# Nanobody recognition of an MmcQ/YjbR family protein

The target was an MmcQ/YjbR family DNA-binding protein from Cellulosilyticum.

Target sequence: MIPREAIKEFCLTLPGAYLDYPFDEEWQALRIRENHKSFAFIFKHQGKLYVNVKCEPLKAQFLREMYLQIIPGYHMNKKHWNSIVVDEDLSEGLLWQLIKESHELVYPKKKVKKNE

Starting nanobody, numbered sequentially along the chain: EVQLVESGGGLVQAGDSLRLSCTASGRTSSIAAAAWFRQAPGKEREFVSVIALPFSTTDYADSVRGRFSISADSAKNTVYLQMNSLKPEDTAVYYCAVIVGIRRVTKQKAENYDHWGQGTQVTVSS

Co-folded model of the target and the binder:
Amino acid sequence: MIPREAIKEFCLTLPGAYLDYPFDEEWQALRIRENHKSFAFIFKHQGKLYVNVKCEPLKAQFLREMYLQIIPGYHMNKKHWNSIVVDEDLSEGLLWQLIKESHELVYPKKKVKKNE
Amino acid sequence: EVQLVESGGGLVQAGDSLRLSCTASGRTSSIAAAAWFRQAPGKEREFVSVIALPFSTTDYADSVRGRFSISADSAKNTVYLQMNSLKPEDTAVYYCAVIVGIRRVTKQKAENYDHWGQGTQVTVSS
């Protein structure tokens, strides 16, 4: 089973990532320094560890249908967010990919500068 | 019915690259995931990589992460495994497998796959 600390450490390797606590020490929000938007939340609920990630809506629906650990986002806009149940059968690779994809969706787009 | 044909195996030296192909025929529109497994002599068949379609969600075994890359070309009904920085430990018969239809199953377990190719041998000499 993937420990919470490993998930937090992975998130913090992503560009601009920082850790915030919007409610209490249990809810860890992973945000982007450049825009202060969250790309992941790590929390426990009813003894289970979860990671909320943003996802393109059609892909989010597909993932829920394909993977046991992926369910509609808890306390989030369910169209754009999934919750990932961190159980013994969850693939680390799947988790990292989905976190990276969420970060890419949330990360500010490169803008064309006026003088360039 | 779906039929799968692997190609691209061979004998190479450590550090070399190979690209495996798996071409599907038959009722291919129903394929929801395609994967590579491998089996070395005296060992159980093990998961290598999977791609879930159409959104190309990928996953890799830890032993190949960063070295191998899975991709799909839906126009050709083909899934590829690009294998870089090959090691003698990568020596195995590589099998292509697919899941037909959308099913909520663990993608890393061989028993969840509906159709399998014949396998292609990859041998990496030191």
């Amino acid at each position: 089973m993937i420990p919470r600390e490993a998930i937090k450490e992975f998130c913090l390797t992503l560009p601009g990532a920082y850790l915030d606590y919007p409610f209490d020490e249990e809810w860890q929000a992973l945000r982007i320094r450049e825009n202060h938007k969250s790309f992941a939340f790590i929390f426990k609920h009813q003894g289970k560890l979860y990671v909320n990630v943003k996802c393109e809506p059609l892909k989010a629906q597909f993932l829920r249908e394909m993977y046991l650990q992926i369910i509609p986002g808890y306390h989030m806009n369910k169209k754009h967010w999934n919750s990932i149940v961190v159980d013994e059968d969850l693939s680390e690779g799947l988790l990292w990919q989905l976190i990276k994809e969420s970060h890419e969706l949330v990360y500010p787009k490169k803008k064309v500068k006026k003088n360039e | 019915e779906v039929q799968l044909v692997e190609s691209g195996g061979g004998l190479v030296q450590a550090g070399d690259s190979l690209r495996l192909s798996c071409t599907a025929s038959g009722r291919t529109s129903s394929i929801a995931a395609a994967a590579w497994f491998r089996q070395a002599p005296g060992k159980e068949r093990e998961f290598v990589s999977v791609i879930a379609l159409p959104f190309s969600t990928t996953d890799y075994a830890d032993s190949v992460r960063g070295r191998f890359s899975i991709s799909a070309d839906s126009a050709k009904n083909t899934v590829y495994l690009q294998m870089n920085s090959l090691k003698p430990e990568d020596t195995a018969v590589y099998y292509c497998a697919v899941i037909v239809g959308i099913r909520r199953v663990t993608k890393q377990k061989a028993e969840n796959y509906d159709h399998w190719g014949q396998g292609t041998q990859v041998t990496v000499s030191s």

All structures, and every verdict on whether an edit helped, hurt or maintained binding, came from computation rather than measurement.

## Trial 1: A32D/F55A

The binder edits A32D/F55A scored below the starting design, which remained the parent. They added a charge to CDR1 and removed an aromatic ring from CDR2. Neither design could be placed reliably on the target, so contacts offered no explanation.

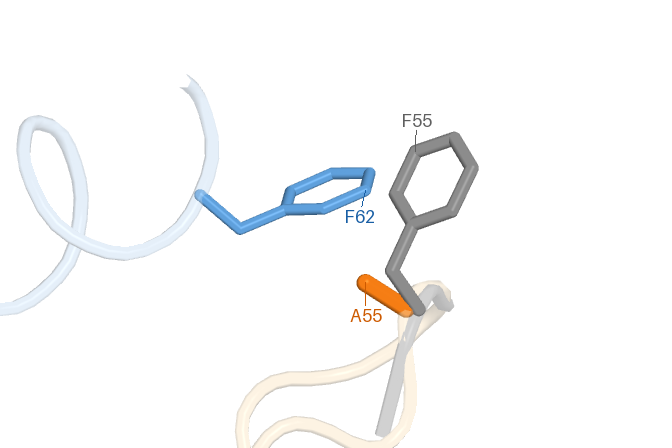
F55A near target F62, with the old binder laid onto the new pose; close-ups show old side chains in gray, new ones in orange and target residues in blue. Here and below, any dashes link polar atoms that lie close in one sampled model; the discussion ignores those that don't recur across predictions.

## Trial 2: A52L

With A52L in CDR2, the modelled interface improved, and the variant became the parent. The binder now had a credible pose, with L52 resting against target F62, in a helix, and Y67, in the following loop. The larger aliphatic side chain plausibly gave the loosely placed binder a foothold on these aromatic rings.

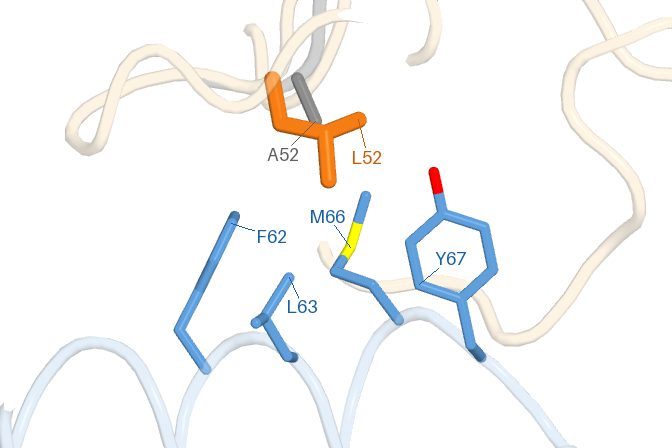
A52L with target F62, L63, M66 and Y67.

## Trial 3: I102K/R104D

The CDR3 pair I102K/R104D scored below the parent and was discarded. Binder I102 had lain against target F62, E65 and M66. Binder R104 had hydrogen-bonded to the backbone of target R64, Y67 and L68 while packing along E65 to L68.

The variant had no dependable pose. Aspartate cannot reproduce arginine's reach or donate hydrogen bonds to backbone carbonyls, and lysine brings charge to a largely nonpolar contact. Either could have been responsible.

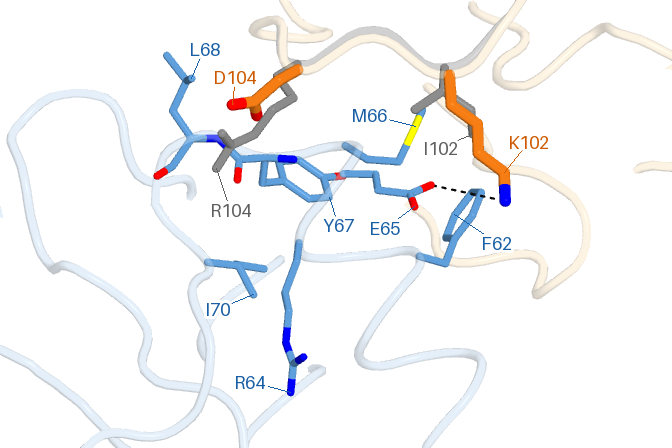
R104D and I102K beside target F62, R64, E65, M66, Y67, L68 and I70.

## Trial 4: T57S/D59W

T57S/D59W, both in CDR2, scored far below the parent. Binder T57 had hydrogen-bonded to target K59 and touched L63. Binder D59 had reached a second site, hydrogen-bonding to target S91 and the backbone of L94 and packing against G93 and L94.

The pose became uncertain. Serine lacks threonine's methyl group, and tryptophan replaces a compact hydrogen-bond acceptor with a bulky ring, but their effects could not be separated. Neither edit was kept.

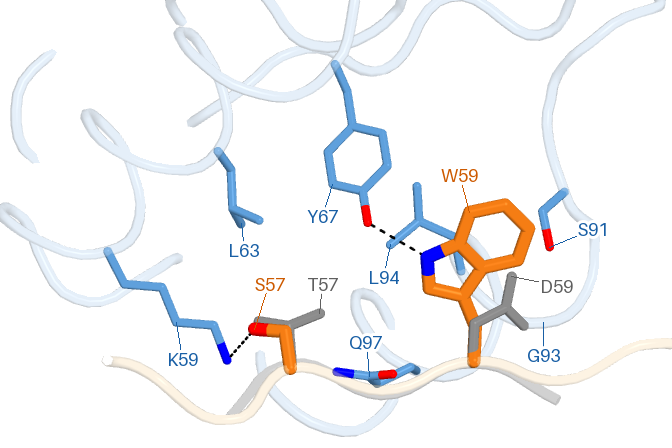
D59W and T57S with target K59, L63, Y67, S91, G93, L94 and Q97.

## Trial 5: L52S/R103N

The modelled interface deteriorated sharply with L52S/R103N, and the parent stood. Binder L52 had covered target F62 and Y67, whereas R103 in CDR3 had only grazed target E65 and M66. No reliable pose remained. A small polar serine beside two aromatic rings was a plausible cause, although a contribution from N103 could not be excluded.

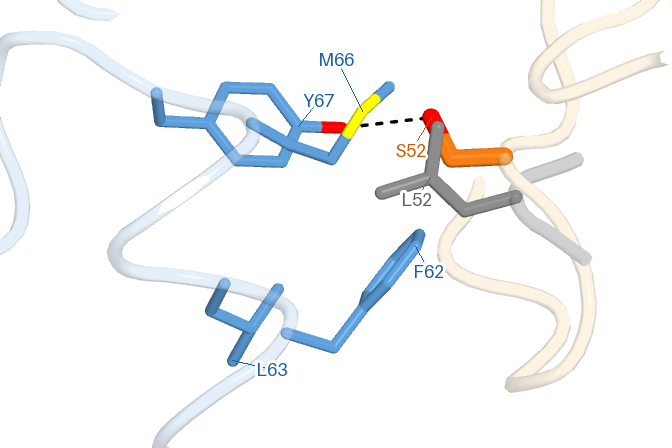
L52S near target F62, L63, M66 and Y67.

## Trial 6: T57I/T106V

T57I/T106V scored far above the parent and replaced it. Both edits exchanged threonine for a nonpolar side chain with the same branching near the backbone. In CDR2, I57 gave up the hydrogen bond to target K59 but packed against K59, F62 and L63. In CDR3, V106 met target D89, where threonine had made no lasting contact.

Fuller coverage of the hydrophobic helix face probably outweighed the lost hydrogen bond, though neither edit was tested alone.

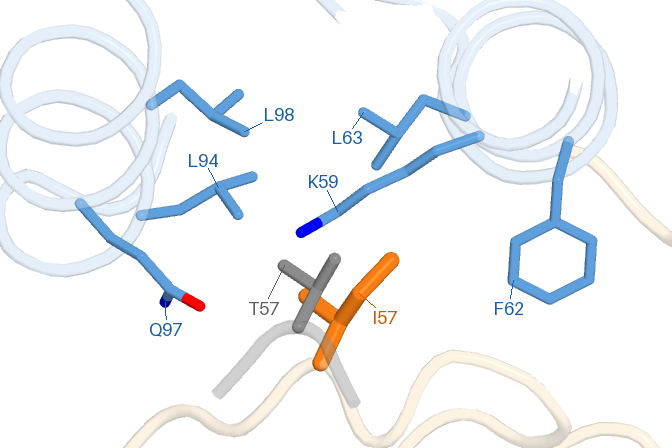
T57I among target K59, F62, L63, L94, Q97 and L98.

## Trial 7: L52A

The reversion L52A scored about level with the parent, which retained leucine. Binder L52 had touched target F62, M66 and Y67, while alanine reached only F62. However, binder I57 now contacted target Y67, and binder K109 formed a salt bridge with target D89. These gains may have compensated, suggesting that leucine's bulk mattered less once I57 and V106 were present.

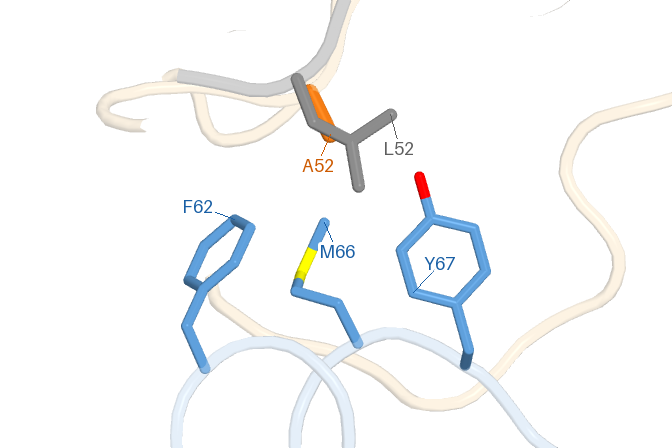
L52A facing target F62, M66 and Y67.

## Trial 8: Q108S

Q108S in CDR3 left the modelled interface essentially unchanged and was not adopted. The glutamine had only brushed target D89 and S91, and serine made no persistent contact. So peripheral a side chain apparently had little to lose by shortening.

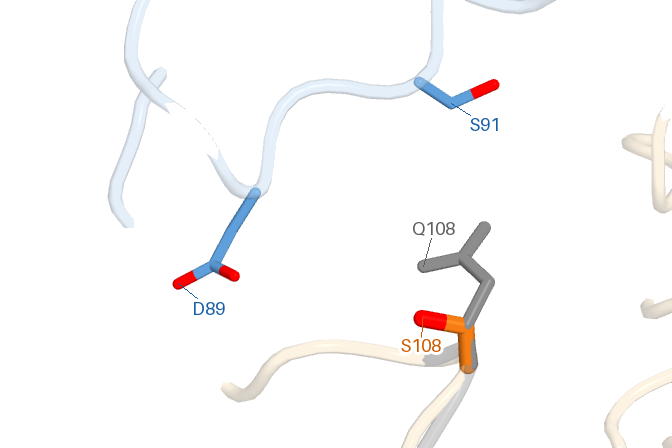
Q108S near target D89 and S91.

## Trial 9: F55Y/R103G

F55Y/R103G scored below the parent and was set aside. Binder Y55 packed against target L58, K59 and F62 just as phenylalanine had, and position 103 remained marginal to target E65 and M66. Binder R104, however, lost a hydrogen bond to the backbone of target I70.

Glycine may have loosened CDR3 next to that arginine, or the tyrosine hydroxyl may have been poorly accommodated. The paired edit left both readings open.

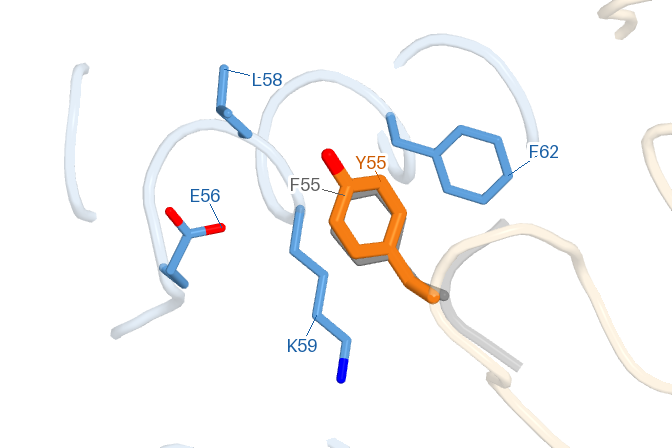
F55Y with target E56, L58, K59 and F62.

## Trial 10: I57P

I57P scored far below the parent, which was retained. Isoleucine had spanned target K59, F62 and L63, but with proline the binder had no trustworthy pose. Proline has less reach, lacks a backbone NH and restricts backbone geometry, so it probably disturbed both the packing and the shape of CDR2.

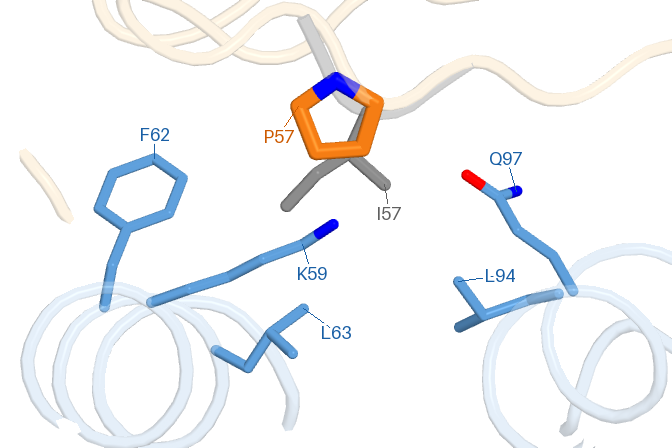
I57P laid onto the parent's pose, beside target K59, F62, L63, L94 and Q97.

## Trial 11: L52Y/P54F

With L52Y/P54F, the modelled interface deteriorated severely, and both edits were dropped. Binder L52 and P54 had shared target F62, with L52 also reaching M66 and Y67. The variant could not be positioned with confidence. Two additional aromatic rings in CDR2 may have overcrowded this surface.

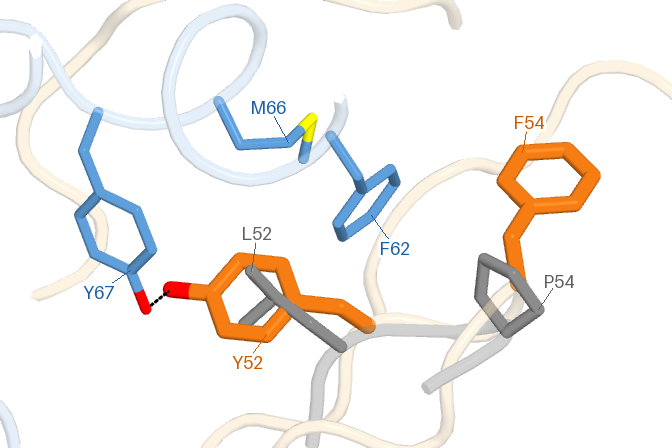
L52Y and P54F around target F62, M66 and Y67.

## Trial 12: P54H/V105Q

P54H/V105Q scored below the parent and was not carried forward. Binder H54 maintained the contact with target F62. In CDR3, V105 had scarcely met target M66, whereas Q105 formed a hydrogen bond with it, backbone to backbone. Binder R104 gained a similar bond with target E65.

These added bonds did not explain the decline. Greater polarity beside the nonpolar target residues F62 and M66 was one possible cost.

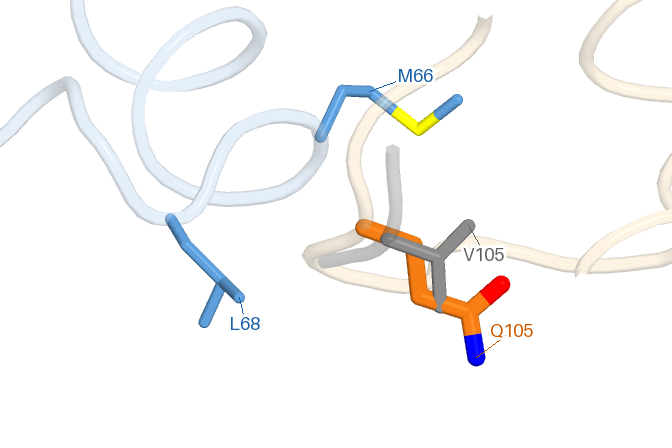
V105Q beside target M66 and L68.

## Trial 13: F55L

The modelled interface deteriorated with F55L, so the parent kept phenylalanine. Leucine still touched target K59 and F62 but no longer reached L58. A new salt bridge between binder K109 and target D89 did not make up the difference. The broad aromatic ring seemed better suited to spanning this end of the helix.

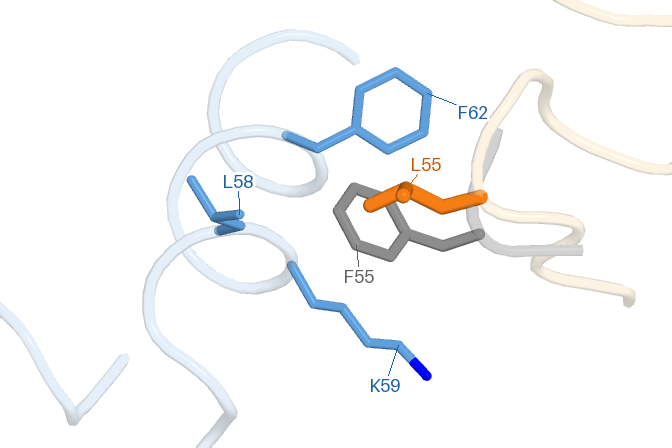
F55L against target L58, K59 and F62.

## Trial 14: P54M/I102L

P54M/I102L scored far above the parent and took its place. Binder M54 packed on target F62, as proline had. Binder L102 kept the contacts with target E65 and M66 and added F62, which I102 had not reached in this parent. Binder V105 also gained a main-chain hydrogen bond with target M66, and binder K109 paired with target D89.

Adaptable nonpolar side chains from CDR2 and CDR3 appeared to enclose target F62 more fully, although the benefit could not be assigned to either edit alone.

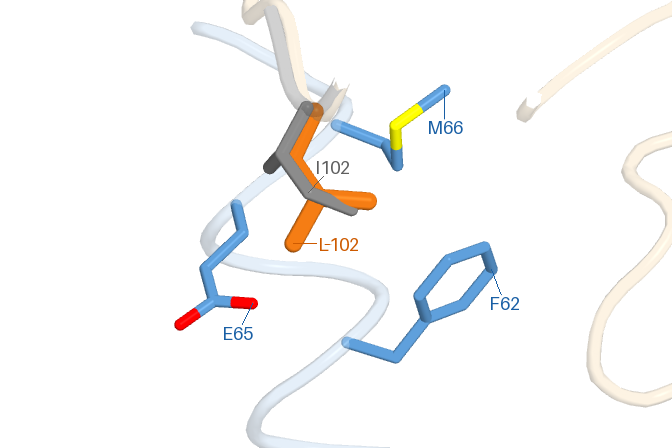
I102L with target F62, E65 and M66.

## Trial 15: K107L

K107L in CDR3 scored far below the parent and was not retained. Lysine had hydrogen-bonded to the backbone of target M66 and lain against M66 and Y67, whereas leucine touched only Y67. Binder R104 also shifted, losing its packing on target M66 and Y67 while gaining contact with R64 and a backbone hydrogen bond with E65. In this parent, leucine apparently could not replace lysine's combination of a polar tip and a stem covering target M66.

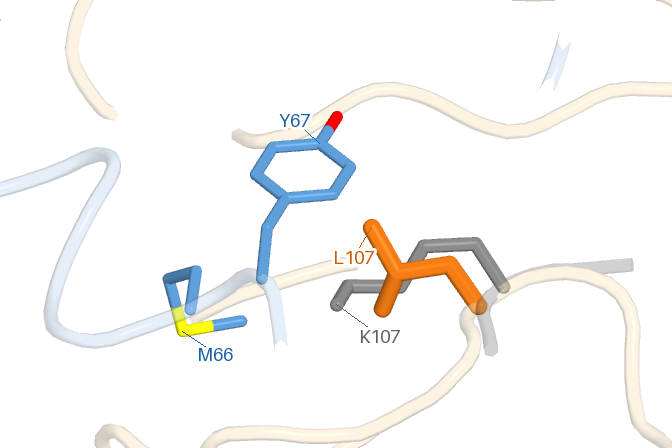
K107L next to target M66 and Y67.

## Trial 16: M54F/T58K

The CDR2 pair M54F/T58K scored below the parent, which stayed in place. Binder F54 still packed on target F62. Binder T58 had hydrogen-bonded through its backbone to target Q97, but K58 made only glancing contact there. Binder D59 gained packing on target G93. The lost hydrogen bond or the stiffer side chain at 54 could have accounted for the decline.

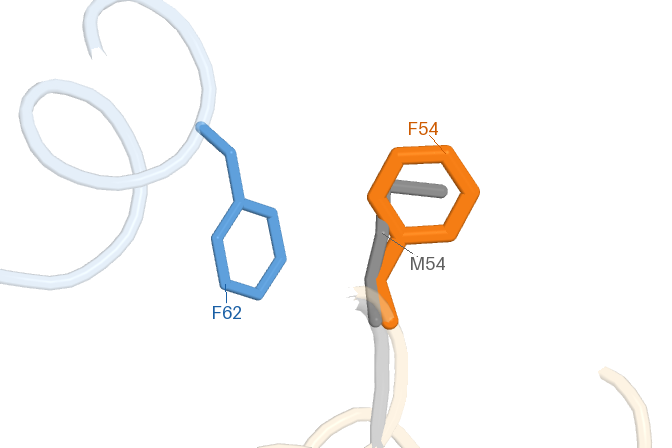
M54F against target F62.

## Trial 17: L52T/K107L

With L52T/K107L, the modelled interface improved, and both edits were carried forward. Binder T52 retained target F62 and Y67 but released M66. Binder L107 lacked lysine's hydrogen bond, yet this time packed on both M66 and Y67.

The surrounding contacts were redistributed. Binder I99 gained target M66, and binder I57 gained Y67. Binder L102 and R104 both left M66, and R104 lost its hydrogen bond to the backbone of target Y67 while gaining packing on R64.

Because K107L alone had scored far below the same parent, L52T made the difference in the presence of L107. The smaller threonine may have let L107 and I99 settle around target M66. Whether L52T would have helped alongside lysine was not tested.

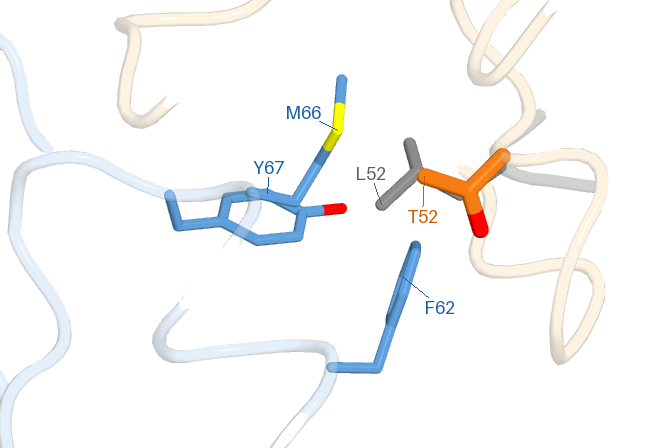
L52T with target F62, M66 and Y67.

## What the predictions favored

The design from trial 17 was the best overall, scoring far above the start with a confidently predicted interface. It carried A52T/P54M/T57I/I102L/T106V/K107L.

Final sequence: EVQLVESGGGLVQAGDSLRLSCTASGRTSSIAAAAWFRQAPGKEREFVSVITLMFSITDYADSVRGRFSISADSAKNTVYLQMNSLKPEDTAVYYCAVIVGLRRVVLQKAENYDHWGQGTQVTVSS

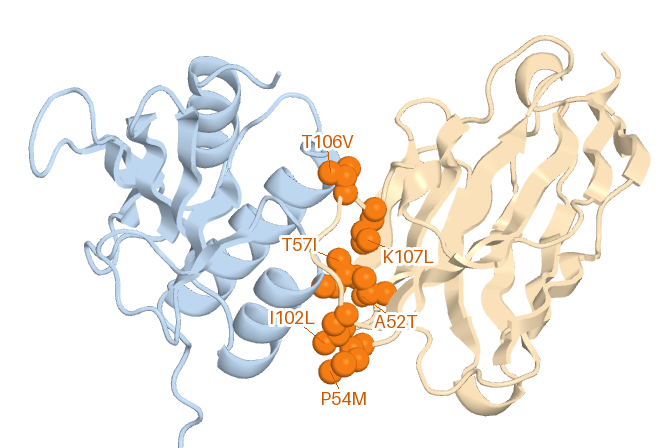
The final complex, with the target in pale blue, the binder in pale orange and side chains that differ from the start as orange spheres.

The predictions favored nonpolar coverage of the target surface from L58 to Y67, centered on F62. The preferred binder had phenylalanine at 55 to reach target L58, isoleucine at 57 across K59, F62, L63 and Y67, and methionine at 54 with leucine at 102 around F62. Binder A32, I99 and L107 covered target M66. Positions 52 and 107 were best chosen together: leucine at 107 was favored with threonine at 52, but strongly disfavored with leucine there.

Polar contacts bordered this patch. Binder R104 offered a long hydrogen-bond donor to the backbone of target R64, L68 and I70, and the main chain of binder V105 paired with target M66 and L68. Binder T58 and D59 engaged target Q97 and S91, while the nonpolar V106 and the positively charged K109 met target D89. Shortening binder Q108 made little difference.

The predictions argued against proline at binder position 57 and leucine in place of the ring at 55. With less certainty, since the edits came in pairs, they also disfavored serine or tyrosine at 52, aromatic rings at 54, tryptophan at 59, charge at 102 and an acidic replacement for R104.